# Editing a nanobody against RaiA

The target was the ribosome-associated translation inhibitor RaiA from Flavobacteriaceae: MEAIFEFVQLDKSENLESFTQKKLNKLENKYNWIVRANVFFKRDENQKPDGYICEIKLSVPGPEIFAQSNENSFEAAIAQTVSDLERQCSKRKAKMTSH

The starting binder was a nanobody (VHH): QVQLVESGGGSVQAGGSLRLSCAASGNIFLVLYYGWFRQGPGKEREGVASISEFDDSTYYTDSVKGRFTISQDNAKNTIYLQMNSLKPEDTAMYFCAGSTRFDIPGVRVADFKYWGRGTQVTVSS

Co-folded model of the target and the binder:
Amino acid sequence: MEAIFEFVQLDKSENLESFTQKKLNKLENKYNWIVRANVFFKRDENQKPDGYICEIKLSVPGPEIFAQSNENSFEAAIAQTVSDLERQCSKRKAKMTSH
Amino acid sequence: QVQLVESGGGSVQAGGSLRLSCAASGNIFLVLYYGWFRQGPGKEREGVASISEFDDSTYYTDSVKGRFTISQDNAKNTIYLQMNSLKPEDTAMYFCAGSTRFDIPGVRVADFKYWGRGTQVTVSS
């Protein structure tokens, strides 16, 4: 799927983009109606050792699906955020089929 | 929770080959590393190999380098261990494991959270 990345006051990381893209592609394989992802990385130094924030907005049929995680690494935040998105996609899929 | 189910174990003559499979299910998006571990009779569980979900990089313990290959099929959520040139010393219960920890330095038992029940590999002389 197409993913658009923004590093908020952070240097761009190709490794984080590739990892996120890999997780999002796995999610799209399960939920083929996902249109696009907007991915944001933020660092909040006031929350050490946490404050590594990943935020993802999915463009989907119906209302936008959104998740955010704050962890002690960006990789952990990505993994947790995509896990949360999967749970919401599962609920959306059930809603789409239960009419 | 992540469920891991191993298969492909069995008995083989020294010099032979086996391929182990590990089917992953559940909250698999949380997993950052998959690994293979083994426990021989009367021994502690030891790391064999790992693969990073981050960049596909691999790690092997010295005793299996050049003989074993870890790989994965992302479409099937399956992790493999190809074991070639098997020796009697490779006889063990083999376990698939998953880690949610970032930047682990190889295959330490303490770094892995999710475990399968194991599959037995027996290599006869």

Residues are numbered sequentially along each chain, without an antibody numbering scheme. The site lay mainly on two helical stretches of the target, one bearing F19, L27 and the lysines K22, K23 and K26, the other including E75, A79, V82, S83 and E86.

In the binder's CDR1 loop, F29 lay against both stretches, L30 against target Q80 and S83, and L32 against target F19. From CDR2, E53 and D56 formed salt bridges to target lysines, and F54 met target N15, F19 and E75. F102 of CDR3 rested on target S73 and E75, and framework N74 on target K26.

All structures and outcomes here were computed, and none was confirmed by experiment. Each variant was made from the best design so far, called the current lead, and compared with it.

## 1. E53V

The CDR2 edit E53V was predicted to impair binding severely. The glutamate had formed salt bridges with target K22 and K26, as well as a backbone hydrogen bond to K22. With valine, the binder could not be placed reliably. A short, branched hydrocarbon cannot pair with lysine, so the lost charge was a plausible cause. The edit was dropped.

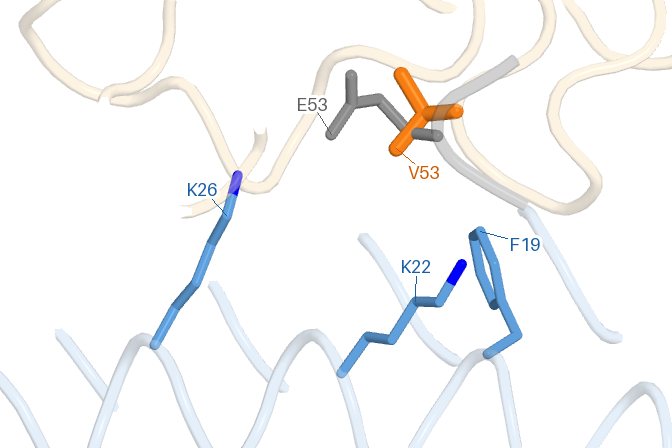
E53V is shown with target F19, K22 and K26, the old side chain in gray, the new one in orange and the target's residues in blue. Throughout, dashed lines are the polar contacts of just the one model drawn; the discussion ignores those that don't recur across predictions.

## 2. V31I/D56G

With V31I/D56G, predicted binding was essentially unchanged. Isoleucine kept the backbone hydrogen bond from position 31 to target K23, an interaction that needs no particular side chain. Glycine gave up the salt bridge from D56 to target K22, suggesting that this pairing was dispensable, perhaps because binder E53 also engaged that lysine. Neither edit was kept.

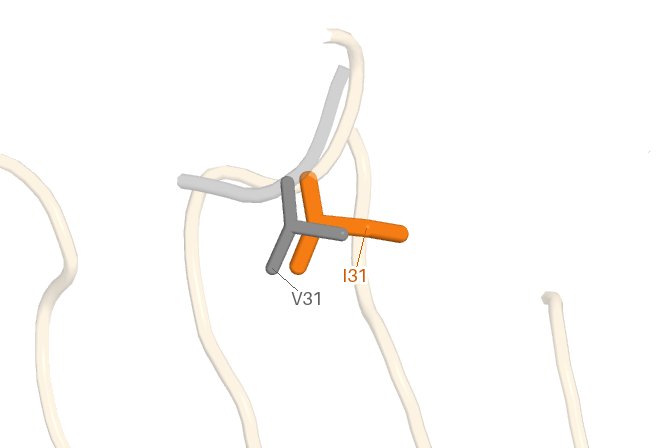
V31I is shown, with no target residue near enough to draw.

## 3. F102L

The CDR3 variant F102L ranked worse and was set aside. Phenylalanine had covered target S73 and E75, whereas leucine reached only E75. Both are hydrophobic, but the broad, flat ring probably fitted this surface more fully.

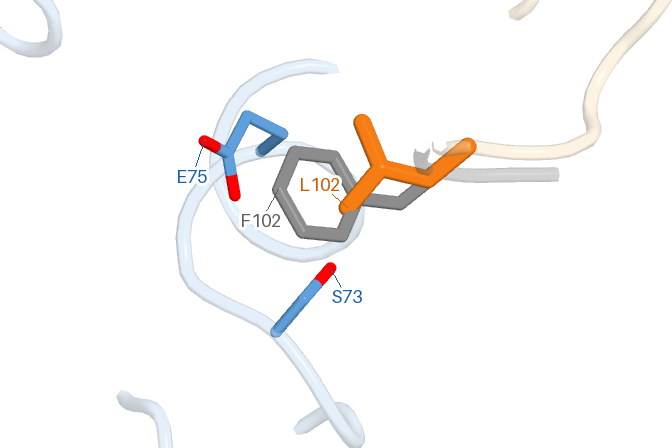
F102L is shown beside target S73 and E75.

## 4. L30F/E53V

L30F/E53V was expected to be a far weaker binder. It enlarged the side chain facing target Q80 and S83 and again removed the acid paired with target K22 and K26. No dependable model of the complex emerged. Because E53V alone had caused a large decline, the effect of L30F could not be judged, and both were discarded.

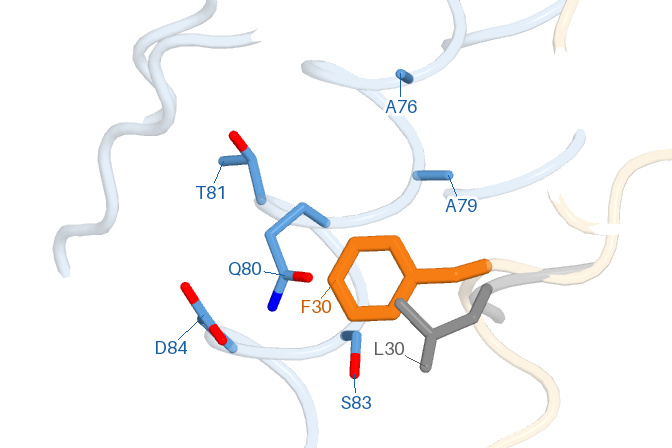
L30F, overlaid on the earlier design's pose, is shown with target A76, A79, Q80, T81, S83 and D84.

## 5. F29T/L32G/F102A

Predicted binding was far weaker for F29T/L32G/F102A. Binder F29 had contacted target K26, L27, V82, S83 and E86, while L32 had met F19 and F102 had met S73 and E75. Shrinking all three left the binder's position uncertain, probably because too little nonpolar surface remained to bury. Their separate contributions were unresolved, and the current lead stood.

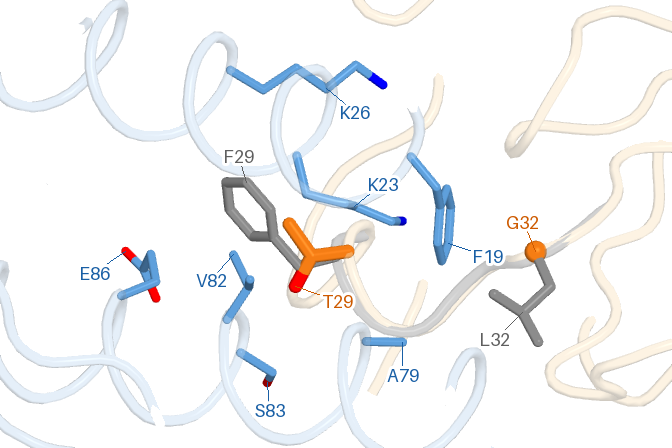
F29T and L32G, overlaid on the earlier design's pose, are shown with target F19, K23, K26, A79, V82, S83 and E86.

## 6. S52F/F54P

S52F/F54P ranked about level with the current lead and was not adopted. Binder position 52 stayed peripheral, grazing target K22 as serine and E75 as phenylalanine. Proline at 54 lost the contacts with target N15 and E75, but kept F19 and added a backbone hydrogen bond to K22. Meanwhile, a salt bridge from binder E53 moved from target K22 to K23. Gains may have offset losses, and an aromatic ring at 54 appeared unnecessary in this setting.

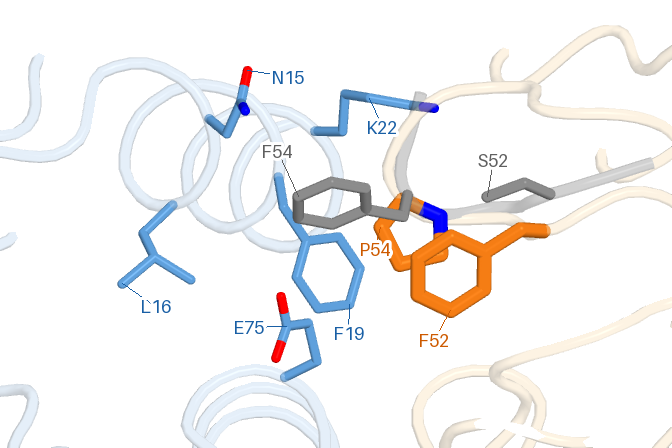
S52F and F54P are shown with target N15, L16, F19, K22 and E75.

## 7. Y33E/I104L

Together, Y33E/I104L were predicted to impair binding, and neither was kept. These binder positions made no persistent contact with the target before or after editing, so the contacts did not explain the result.

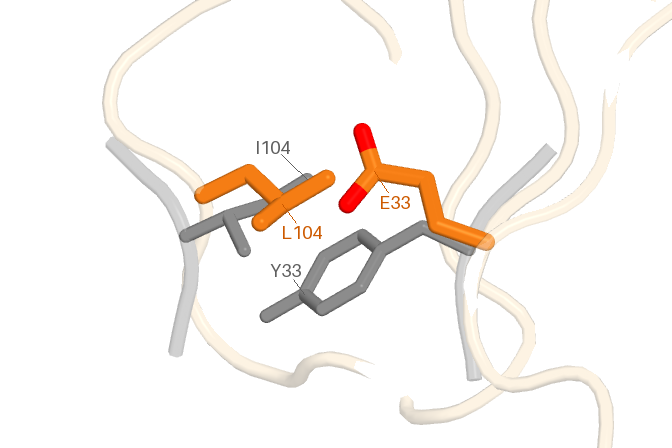
Y33E and I104L are shown, with no target residue near enough to draw.

## 8. L30A

The CDR1 edit L30A was predicted to improve binding. Leucine had pressed against target Q80 and S83, whereas alanine only brushed A79 and S83. The new interactions arose nearby, where binder N27 settled against target S83 and formed hydrogen bonds to its backbone and to target E86. The leucine's bulk had probably held this part of the loop away from the helix. This variant became the current lead.

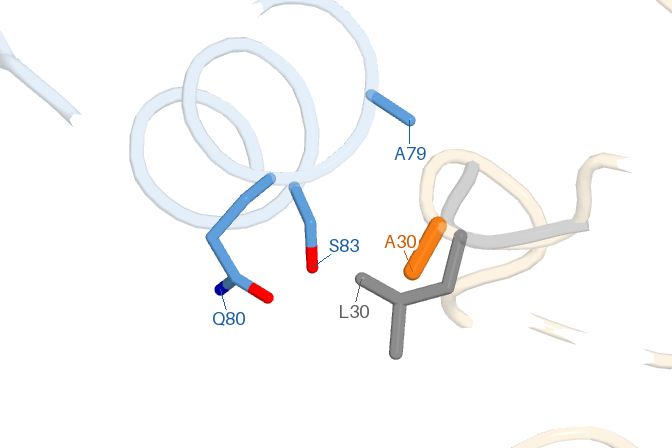
L30A is shown with target A79, Q80 and S83.

## 9. A30G/E53D

Predicted binding was stronger with A30G/E53D. Like alanine, glycine lightly touched target A79 and S83, and it also grazed K23. In the current lead, binder E53 had formed a salt bridge only with target K26. The shorter aspartate paired with K22 and K23 instead and retained the backbone hydrogen bond to K22. Binder L32 also gained contact with target E75.

Shorter side chains may have allowed a closer fit while preserving the charge, although neither edit was tested alone. Both were carried forward.

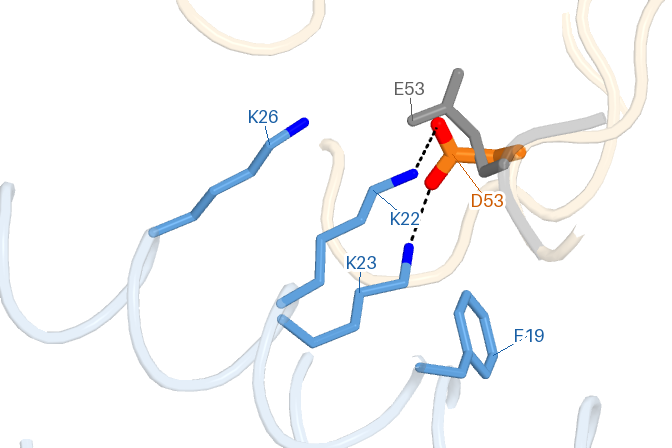
E53D is shown with target F19, K22, K23 and K26.

## 10. V31I/F54V/R108P

V31I/F54V/R108P ranked better and became the current lead. Binder I31 kept the backbone hydrogen bond to target K23, and V54 lay against target F19 and E75 as phenylalanine had. Position 108 had no lasting target contact in either form. The contacts therefore offered no explanation for the gain, and no single edit could be credited.

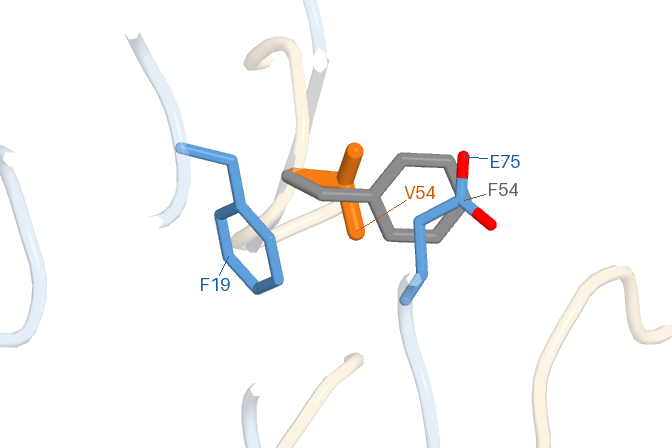
F54V is shown beside target F19 and E75.

## 11. F29V

F29V made predicted binding far weaker. Valine preserved the backbone hydrogen bond to target K23 and the contacts with V82 and S83, but no longer reached target K26, L27, K30 or E86. Binder N74 also lost its packing against target K26. This single edit suggested that the large ring was needed to span the two helical stretches, where the hydrocarbon portions of lysines can serve as packing surface. F29 was retained.

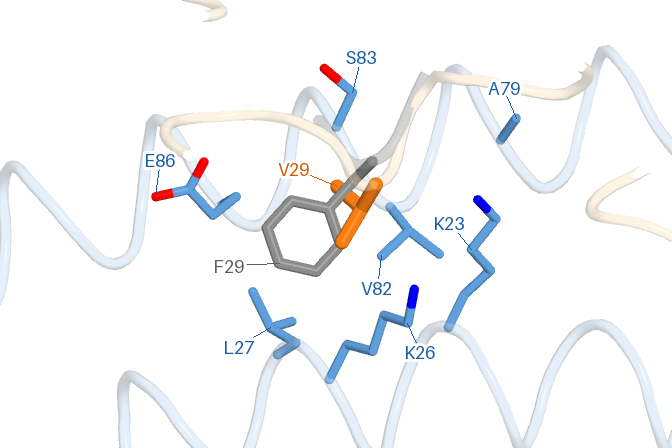
F29V is shown with target K23, K26, L27, A79, V82, S83 and E86.

## 12. G30Q/D53Y

G30Q/D53Y ranked far worse and was discarded. The prediction settled on no trustworthy arrangement, so new contacts could not be assigned. Glutamine added bulk where glycine had skimmed target A79 and S83, and tyrosine removed the charge paired with target K22 and K23. Either change, or both, could have been responsible.

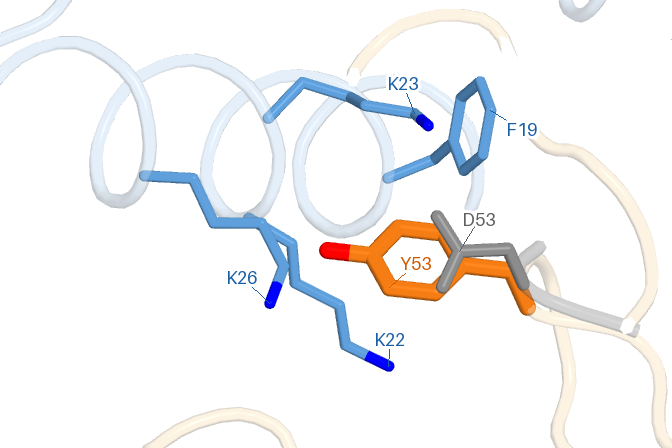
D53Y is shown with target F19, K22, K23 and K26.

## 13. G30L

G30L, which restored the starting residue, was expected to give a much weaker binder. Leucine regained its contacts with target Q80 and S83, but binder N27 lost its packing on S83 and its hydrogen bonds to the S83 backbone and E86. This mirrored variant 8 and supported the inference that leucine displaced interactions more valuable than its own. Glycine stayed.

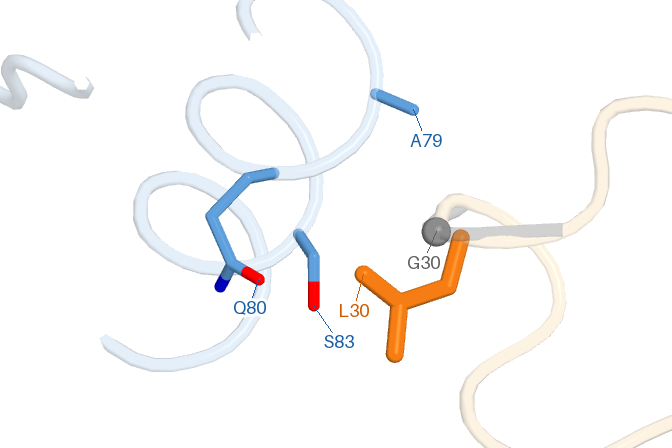
G30L is shown with target A79, Q80 and S83.

## 14. F29H/I31F/V54E

For F29H/I31F/V54E, predicted binding was far weaker, and the current lead was kept. The binder could not be positioned with confidence. Histidine put a smaller, more polar ring where F29 had met target L27 and V82, and phenylalanine enlarged a residue whose backbone bonded to target K23. Glutamate brought negative charge to a position facing target F19 and the acidic E75. Each was a possible liability, but this variant did not separate them.

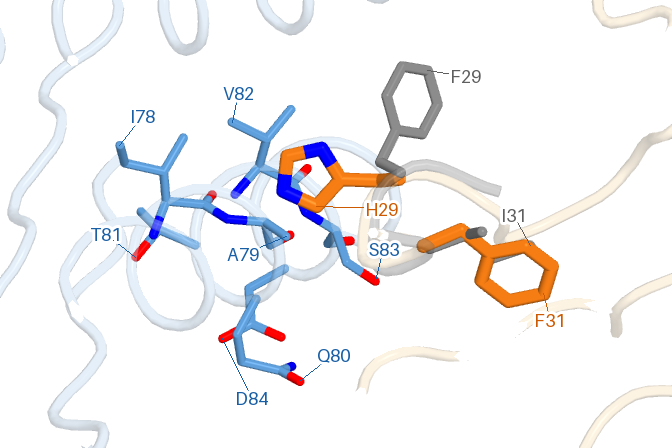
F29H and I31F, overlaid on the earlier design's pose, are shown with target residues I78 through D84.

## 15. G30L/I31V/V54F

The triple reversion G30L/I31V/V54F ranked far worse and was not kept. Binder V31 maintained the backbone hydrogen bond to target K23, and F54 still met target F19 and E75. L30 again lay against target Q80 and S83, while binder N27 again lost its hold on S83 and E86. Given variant 13, G30L was probably enough to explain the decline. In both variants, a restored salt bridge from binder D56 to target K22 failed to compensate.

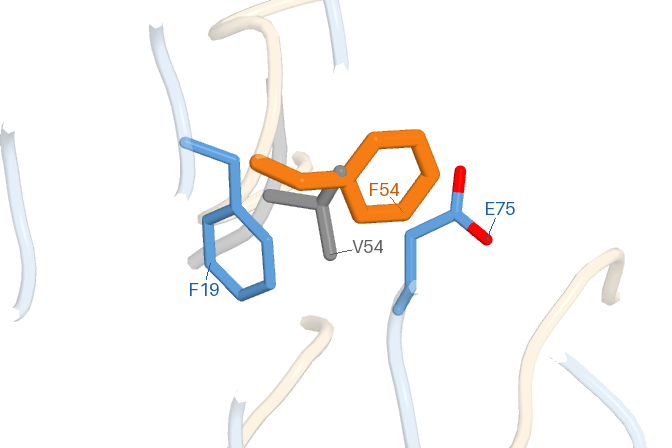
V54F is shown beside target F19 and E75.

## 16. L32F/F102Y

L32F/F102Y was predicted to impair binding greatly. Binder F32 touched target F19, E75, A76 and A79, as leucine had, and Y102 kept S73 and E75 while adding a hydrogen bond to E75. Binder D53 and D56 gained salt bridges to target K26 and K22, respectively.

However, binder N27 lost its hydrogen bond to the target S83 backbone, F29 lost target K30, and V54 lost target E75. One or both larger side chains may have shifted the binder out of its close fit. Neither edit was kept.

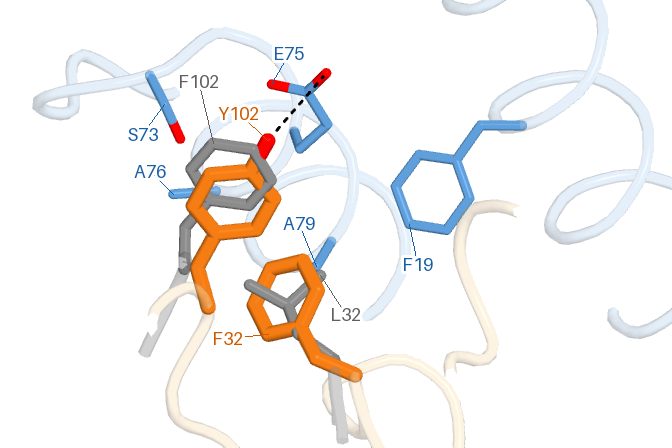
L32F and F102Y are shown with target F19, S73, E75, A76 and A79.

## The final design

The best design overall was variant 10: QVQLVESGGGSVQAGGSLRLSCAASGNIFGILYYGWFRQGPGKEREGVASISDVDDSTYYTDSVKGRFTISQDNAKNTIYLQMNSLKPEDTAMYFCAGSTRFDIPGVPVADFKYWGRGTQVTVSS

It differed from the start by L30G/V31I/E53D/F54V/R108P, ranked far better than that design, and had a confidently predicted interface.

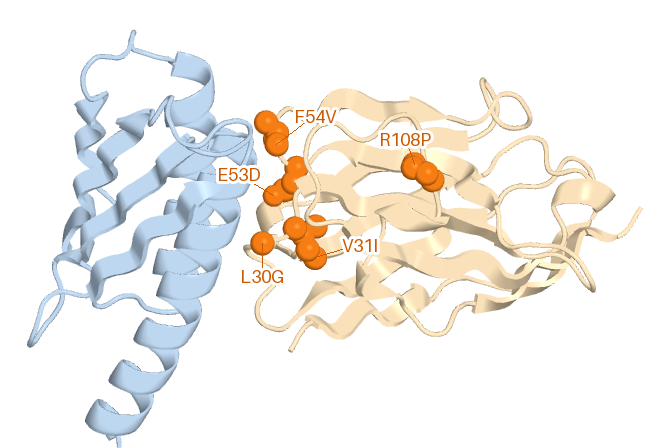
The whole final complex is shown with the target in pale blue, the binder in pale orange and side chains differing from the start as orange spheres.

## What this target wants from a binder

The predictions favored phenylalanine at binder position 29, spanning the two helical stretches, beside a very small residue at 30, which apparently let N27 hydrogen-bond to target S83 and E86. They also favored an acid at 53 facing the target lysines, with aspartate in the best design. Leucine at 32 and phenylalanine at 102 completed the packing around target F19, S73 and E75. Binder position 31 accepted valine or isoleucine, 54 accepted a compact nonpolar residue, and the salt bridge from 56 appeared optional.

The predictions argued against shrinking binder F29 or F102, placing bulk at 30, removing the charge at 53, or enlarging 32 and 102 together. Extra salt bridges and hydrogen bonds did not make up for a disturbed fit of CDR1 against the helices.